# Editing a nanobody against ribonuclease P protein component 2

The target was ribonuclease P protein component 2 from *Sulfurisphaera tokodaii*.

Target sequence: MVIFSYRTRIIYIKKIKNKRDTRAKRYVIFDIISEDNFEIREIEEAVRNSVKELGGKIWLDLSNPKVIMIYNNRGIISTNRIGYKIIIASLPLIKKIKNKEVLLVPRRTTGSLKRAKRLIGIE

Starting nanobody, numbered sequentially along its chain: EVQLVESGGGLVQPGGSLTLSCAASGSTISRYTTAWYRQAPGKKRELVAEIFFGDFTDYMDSVKGRFTISRDNAKNSVYLQMNSLRAEDTAVYYCAARKQSVYSTGPPHWGQGTLVTVSS

The two are predicted to dock like this:
Amino acid sequence: MVIFSYRTRIIYIKKIKNKRDTRAKRYVIFDIISEDNFEIREIEEAVRNSVKELGGKIWLDLSNPKVIMIYNNRGIISTNRIGYKIIIASLPLIKKIKNKEVLLVPRRTTGSLKRAKRLIGIE
Amino acid sequence: EVQLVESGGGLVQPGGSLTLSCAASGSTISRYTTAWYRQAPGKKRELVAEIFFGDFTDYMDSVKGRFTISRDNAKNSVYLQMNSLRAEDTAVYYCAARKQSVYSTGPPHWGQGTLVTVSS
């Protein structure tokens, strides 16, 4: 019987949230490769669903990915020091949005929103 | 095509407060990131505050804790609450919006500006 139960995982999450790791912002820059157009909300929903499929609701909550900006076939995901790695792993798993083919390719991670905006071509 | 109209500027004493409004028409503001910029005479236009998709916000250091950007989708408007105003905040304030689409490139849409004067 697995003794690391749902309750044990909740306690671990609470300890992580009491650290400042989830407050330390990270930005994941990614390319959007598709012949189709998508709204930012549709991309965000796909990212959140992929994180949930890979790491469960626990990792979705911990990483809390938000697609905050899209420009020039690139996007910025706001997350944190704990969550950026599962987001990087989750992006290439997304094959379709609205039943249309897409590839989301992680490129860079930074703690600077100014640098993230520059990397997608805004500054 | 989105059109932006700023309002709420005026003359205020140091330590006072103002609320700026940016009313959008021609498109739904929630499809845009929206920002407030300001330009003082003889200075470059600078980014003051930005509200991104999903209500994520960011501020220039000198206004953190004093200014709050917000969005009201029902009124198709973005606001800048400015508290504890200082003489250095005197400028023309501009609302700018950038559409959030995969193929978006090019400059943001700008409003005409509203003047804020902080003076004794």
């Amino acid at each position: 019987m697995v003794i690391f139960s749902y309750r044990t995982r909740i306690i671990y999450i609470k300890k992580i949230k009491n650290k400042r790791d989830t407050r330390a912002k990270r930005y994941v820059i990614f390319d959007i490769i598709s012949e189709d157009n998508f709204e930012i909300r549709e991309i965000e929903e796909a990212v959140r669903n992929s994180v949930k499929e890979l790491g469960g609701k626990i990792w979705l909550d911990l990483s809390n990915p938000k697609v905050i900006m899209i420009y020039n076939n690139r996007g910025i995901i706001s997350t944190n020091r704990i969550g950026y790695k599962i987001i990087i792993a989750s992006l290439p798993l997304i094959k379709k949005i609205k039943n249309k083919e897409v590839l989301l390719v992680p490129r860079r991670t930074t703690g600077s929103l100014k640098r993230a905006k520059r990397l997608i071509g805004i500054e | 095509e989105v059109q932006l109209v700023e309002s709420g500027g005026g003359l205020v004493q140091p330590g006072g407060s103002l609320t700026l409004s940016c009313a959008a028409s021609g498109s739904t503001i929630s499809r845009y990131t929206t920002a407030w910029y300001r330009q003082a005479p003889g200075k470059k236009r600078e980014l003051v505050a930005e509200i991104f998709f999903g209500d994520f916000t960011d501020y220039m250091d000198s206004v953190k804790g004093r200014f709050t950007i917000s969005r009201d989708n029902a009124k198709n408007s973005v606001y800048l609450q400015m508290n504890s105003l200082r003489a250095e905040d005197t400028a023309v304030y501009y609302c700018a919006a950038r559409k959030q689409s995969v193929y978006s490139t090019g400059p943001p849409h700008w409003g005409q500006g509203t003047l804020v004067t902080v003076s004794s």

All structures and changes in binding were predicted computationally, and none was confirmed by measurement.

## CDR2 and CDR3 along the target's strands

Design 1 combined F53E and Q100V. In CDR2, F53 lay against target I40, R41 and I68 and shared a backbone hydrogen bond with I68. In CDR3, Q100 touched target M69 and hydrogen-bonded to the backbone of I70. The pair was a large predicted loss against the starting nanobody, which remained the incumbent. No reliable binding geometry emerged. Placing a charge beside isoleucines could have been costly, as could removing glutamine's amide, but the effects were not separable.

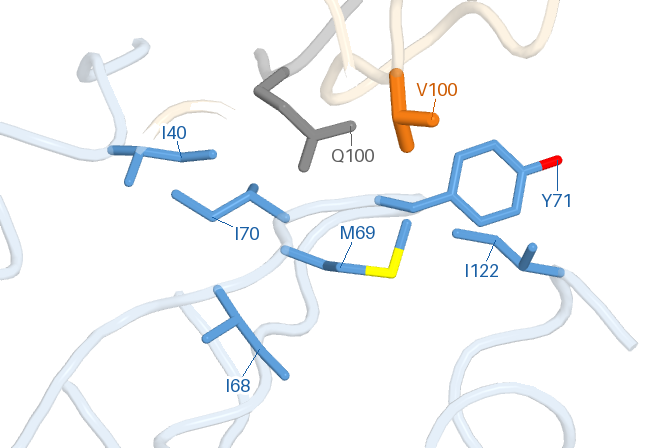
Q100V, with the old side chain gray, the new one orange, and target residues including I40, M69 and I70 blue. Dashes in these pictures mark polar contacts in a single prediction; the text goes by what most predictions agree on, which may be fewer bonds.

Design 2 made Q100Y alone, replacing the glutamine that met target M69 and I70. Predicted affinity fell steeply, and the binder could not be placed with confidence. The site probably suited a slender hydrogen-bonding side chain better than a bulky ring.

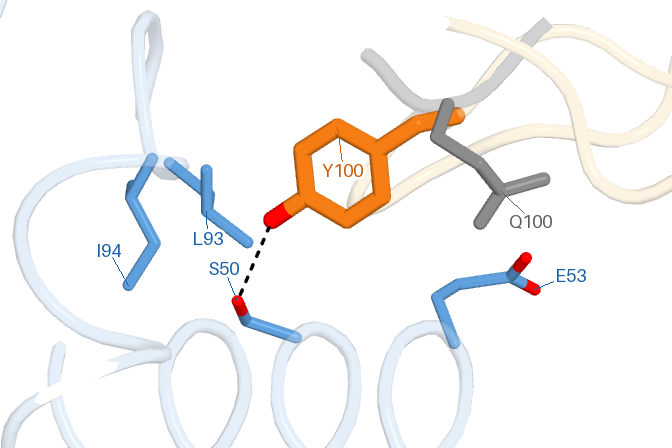
Q100Y, with the old binder laid onto the new pose, near target S50, E53, L93 and I94.

Design 3 introduced F56I in CDR2, where the ring rested on target Y27, I68 and S78. For this variant, modelled affinity probably declined. Isoleucine retained only I68, suggesting that it lacked the ring's reach, although contacts also shifted elsewhere.

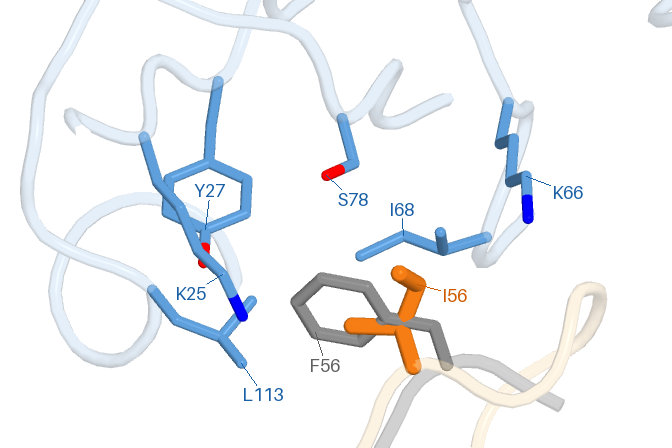
F56I beside target Y27, I68 and S78.

Design 4 made E50D, shortening the CDR2 residue that formed a salt bridge with target K117. The computed binding outlook was strongly negative. Aspartate kept the bridge, but binder R98 lost target Y71, and binder V102 no longer pressed against target N73. Reaching the lysine with a shorter side chain may have pulled the binder out of position.

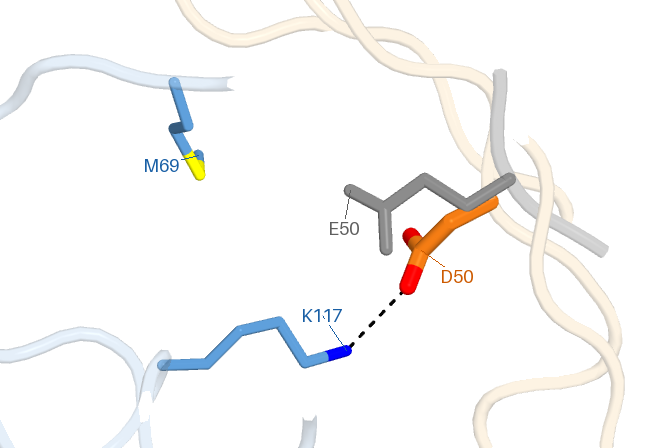
E50D beside target M69 and K117.

Design 5 paired F53Y with R98G. Binder F53 touched target I40, R41 and I68, while R98, in CDR3, lay against target Y71 and I122. Engineered into the incumbent, the edits were predicted to loosen binding greatly. The complex was too uncertain to assign contacts. Glycine may have removed support from the loop and made it more flexible, but this design did not isolate that effect.

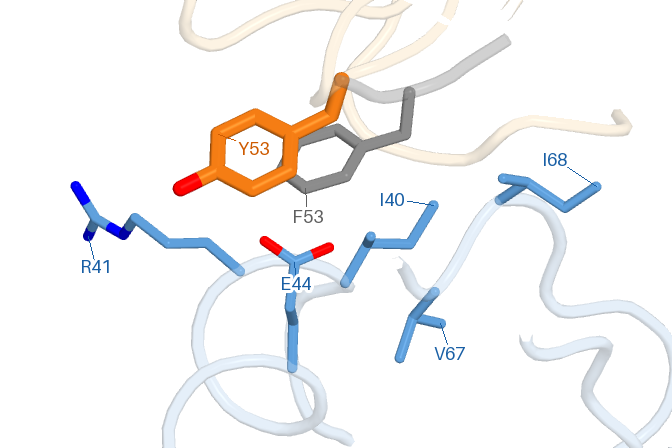
F53Y beside target I40, R41, E44 and I68.

Design 6 made F56V, again replacing the ring that spanned target Y27, I68 and S78. Once valine was introduced, the modelled interaction weakened. Like isoleucine, it reached only I68, and binder F53 also lost its backbone hydrogen bond to that residue. Both edits at position 56 suggested that hydrophobicity was insufficient without a broad aromatic face.

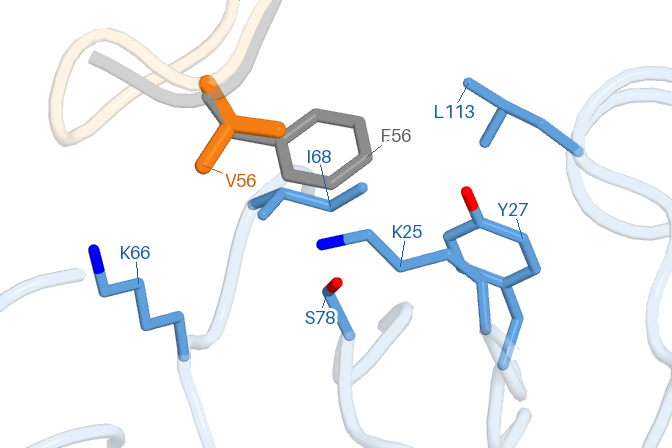
F56V beside target Y27, I68 and S78.

## The loop around target N37 and the adjoining helix

Design 7 introduced Y103R in CDR3. The tyrosine had hydrogen-bonded to the backbones of target S34 and D36 and leaned on D36, N37 and N73. The edit was a predicted gain for binding and was carried forward. Arginine kept the backbone bonds and traded the ring's packing for a hydrogen bond to target N73. Its flexible, hydrogen-donating side chain plausibly suited this polar, acidic loop, although no salt bridge appeared.

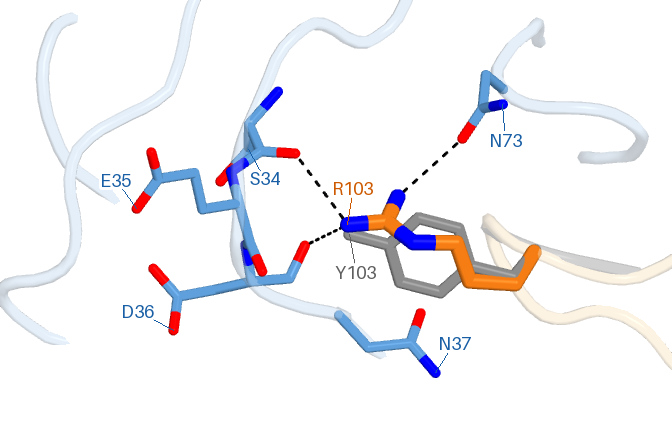
Y103R beside target S34, D36, N37 and N73.

Design 8 repeated Q100Y on the new incumbent, where glutamine still touched target M69 and bonded to the I70 backbone. Predicted affinity dropped sharply, again without a dependable binding geometry. The apparent preference for glutamine had survived the nearby edit.

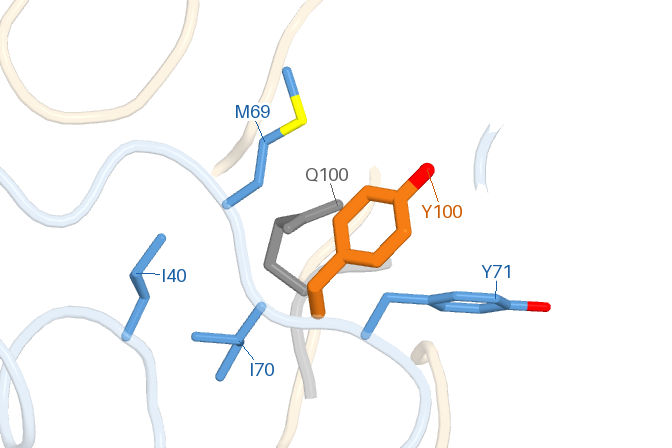
Q100Y beside target I40, M69, I70 and Y71.

Design 9 made F53Y alone. In this incumbent, F53 touched only target I40 and I68. The variant's computed affinity improved slightly, making it the incumbent. Tyrosine kept those contacts and recovered both the packing against target R41 and the backbone bond to I68. A ring with a polar tip may have suited this partly charged surface. The result also pointed to R98G as the likelier liability in design 5.

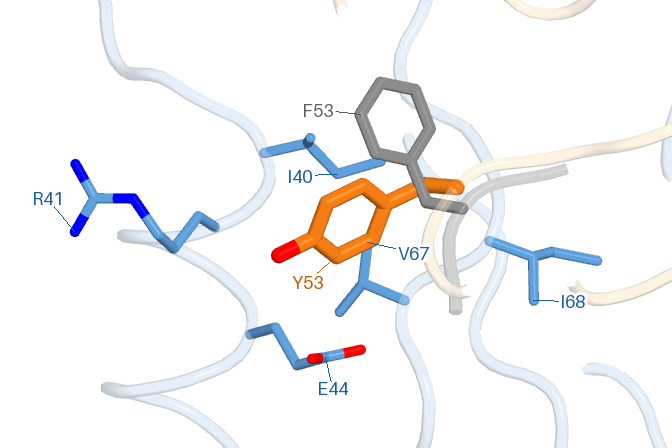
F53Y among target I40, R41, E44 and I68.

Design 10 combined K99F and R103S in CDR3. K99 only grazed target I70 and Y71, whereas R103 hydrogen-bonded to target N73 and the S34 and D36 backbones. The predicted outlook was slightly positive, and both edits were kept. F99 merely brushed target E39, while S103 bonded to target N37 through both side chain and backbone. Binder Q100 gained packing and a backbone bond with target I40, and binder S101 met target E39, though some contacts with target Y71 and N72 disappeared. The loop may have settled toward the helix, but neither edit could be credited alone.

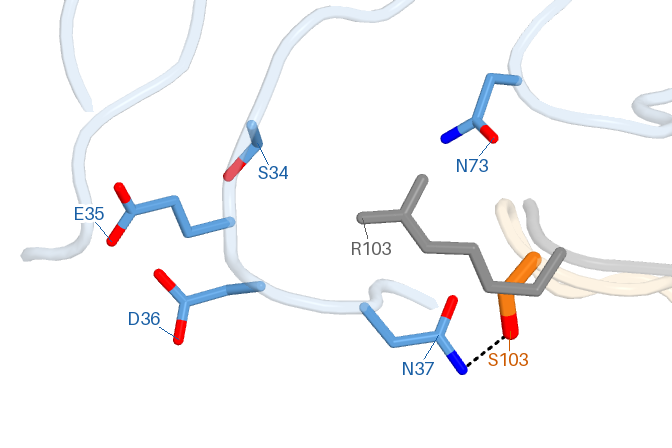
R103S beside target S34, D36, N37 and N73.

Design 11 made the reversion Y53F. The tyrosine now lay against target I40, R41 and E44 and retained its backbone bond to I68. Built into the incumbent, the edit slightly loosened predicted binding. Phenylalanine kept that bond but packed against target I68 in place of E44, and binder E50 came near the like-charged target E123. As in design 9, the hydroxyl appeared mildly helpful, although the contacts offered no single explanation for both results.

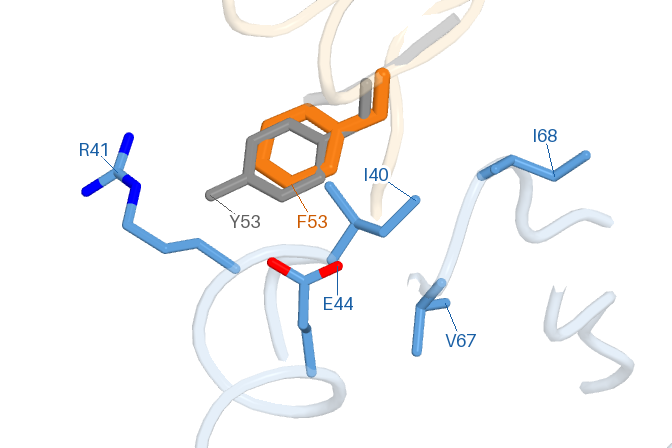
Y53F beside target I40, R41, E44 and I68.

## CDR3 and CDR1 around target N37, M69 and Y71

Design 12 paired S101T with G106E. Binder S101 hydrogen-bonded to target N37 and touched E39, while the binder's G106 backbone bonded to target Y71. Once both edits were introduced, the modelled interaction weakened greatly. Threonine only skimmed the target, glutamate found no stable partner, and binder Y53 lost its backbone bond. Either larger side chain could have disturbed a closely fitted loop.

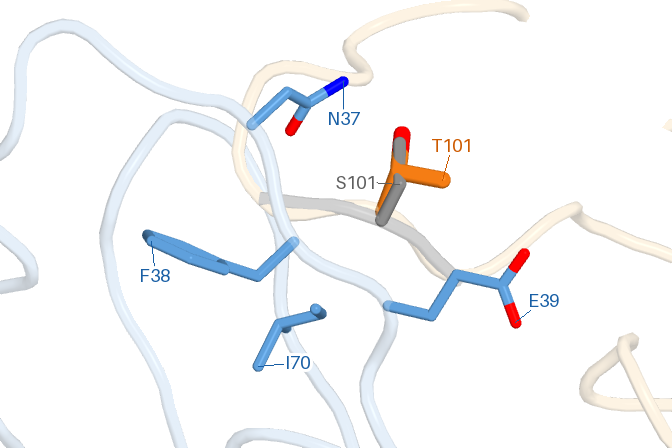
S101T beside target N37, F38, E39 and I70.

Design 13 combined R98K and S103R. In the incumbent, R98 rested on target I122 and S103 bonded to target N37. Together the edits were a large predicted loss. Lysine touched target Y71 instead, while arginine bonded to target S34, N37 and N73. Binder T33 and Q100 both lost target M69. Because arginine had been tolerated at position 103 earlier, R98K was the more plausible cause, although position 99 had changed in the meantime.

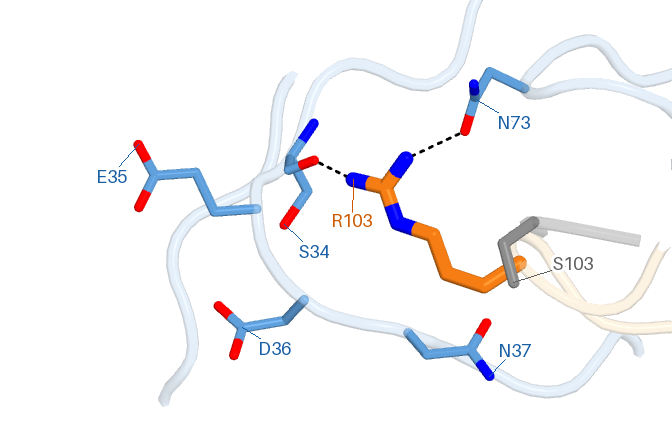
S103R beside target S34, N37 and N73.

Design 14 introduced T33W in CDR1, where threonine touched target M69. Predicted affinity stayed roughly flat, and the incumbent was retained. Tryptophan also touched M69. Binder V102 gained target I70 and binder R98 switched from target I122 to Y71, while binder Y53 lost its backbone bond. These gains and losses may have cancelled.

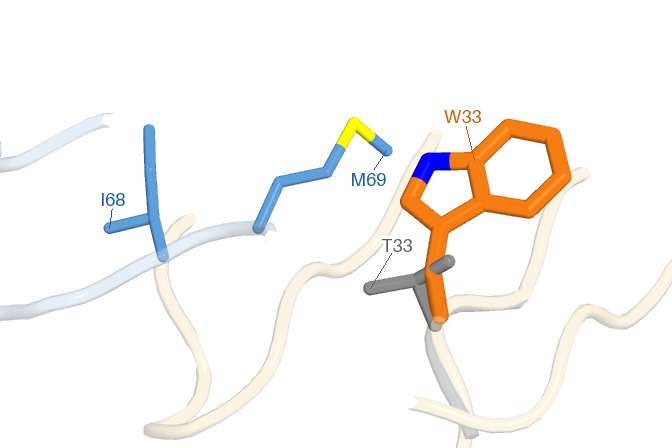
T33W beside target I68 and M69.

Design 15 made S101R, replacing the serine that met target N37 and E39. For this variant, computed affinity declined steeply. Arginine made only glancing contacts and formed no salt bridge with target E39, while binder T33, Y53 and R98 lost interactions. Consistent with design 12, a small side chain seemed to matter more here than a complementary charge.

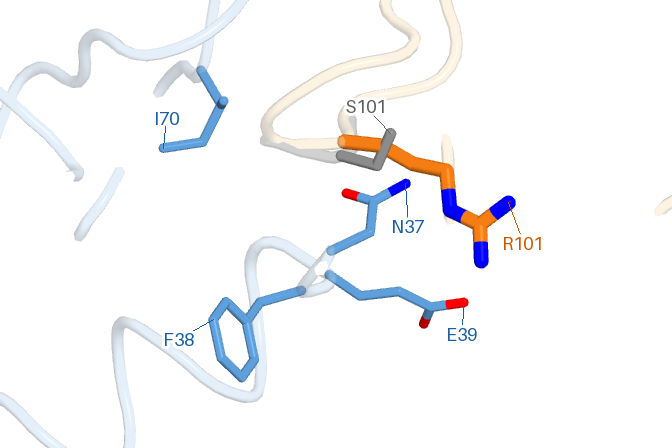
S101R beside target N37, F38, E39 and I70.

## The whole interface

Design 10 was the best overall, carrying F53Y, K99F and Y103S relative to the start. It was predicted to bind far better than the starting nanobody, and its interface was modelled with confidence.

Final sequence: EVQLVESGGGLVQPGGSLTLSCAASGSTISRYTTAWYRQAPGKKRELVAEIFYGDFTDYMDSVKGRFTISRDNAKNSVYLQMNSLRAEDTAVYYCAARFQSVSSTGPPHWGQGTLVTVSS

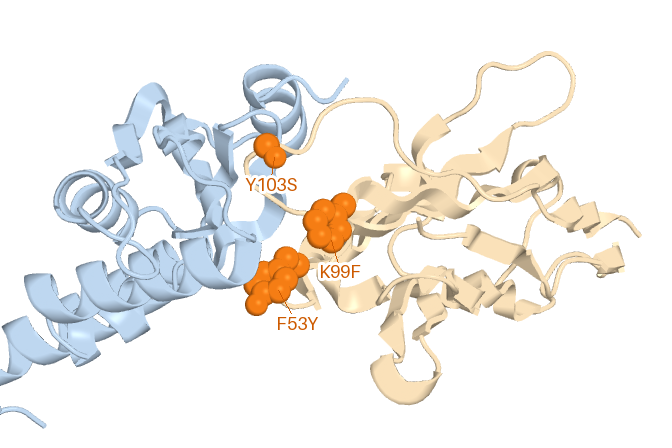
The final complex, with the target pale blue, the binder pale orange and the side chains that differ from the start as orange spheres.

The predictions favored aromatic CDR2 residues over the hydrophobic patch around target I68 and M69: F56 in preference to isoleucine or valine, and tyrosine narrowly over phenylalanine at binder position 53. They also favored full-length glutamate at binder position 50, opposite target K117. Binder F52 and V102 supplied further packing and binder R31 formed a salt bridge with target E39, but these were never varied.

In CDR3, the predictions favored keeping R98 against target I122, Q100 against target I40, M69 and I70, and the small S101 and G106, although positions 98 and 106 were edited only in pairs. Binder position 103 suited a polar hydrogen-bond donor, either arginine or, alongside F99, serine. Extra bulk was tolerated without benefit at binder position 33. The changes most clearly disfavored were shortening E50, removing the F56 ring, and placing a large side chain at position 100 or 101.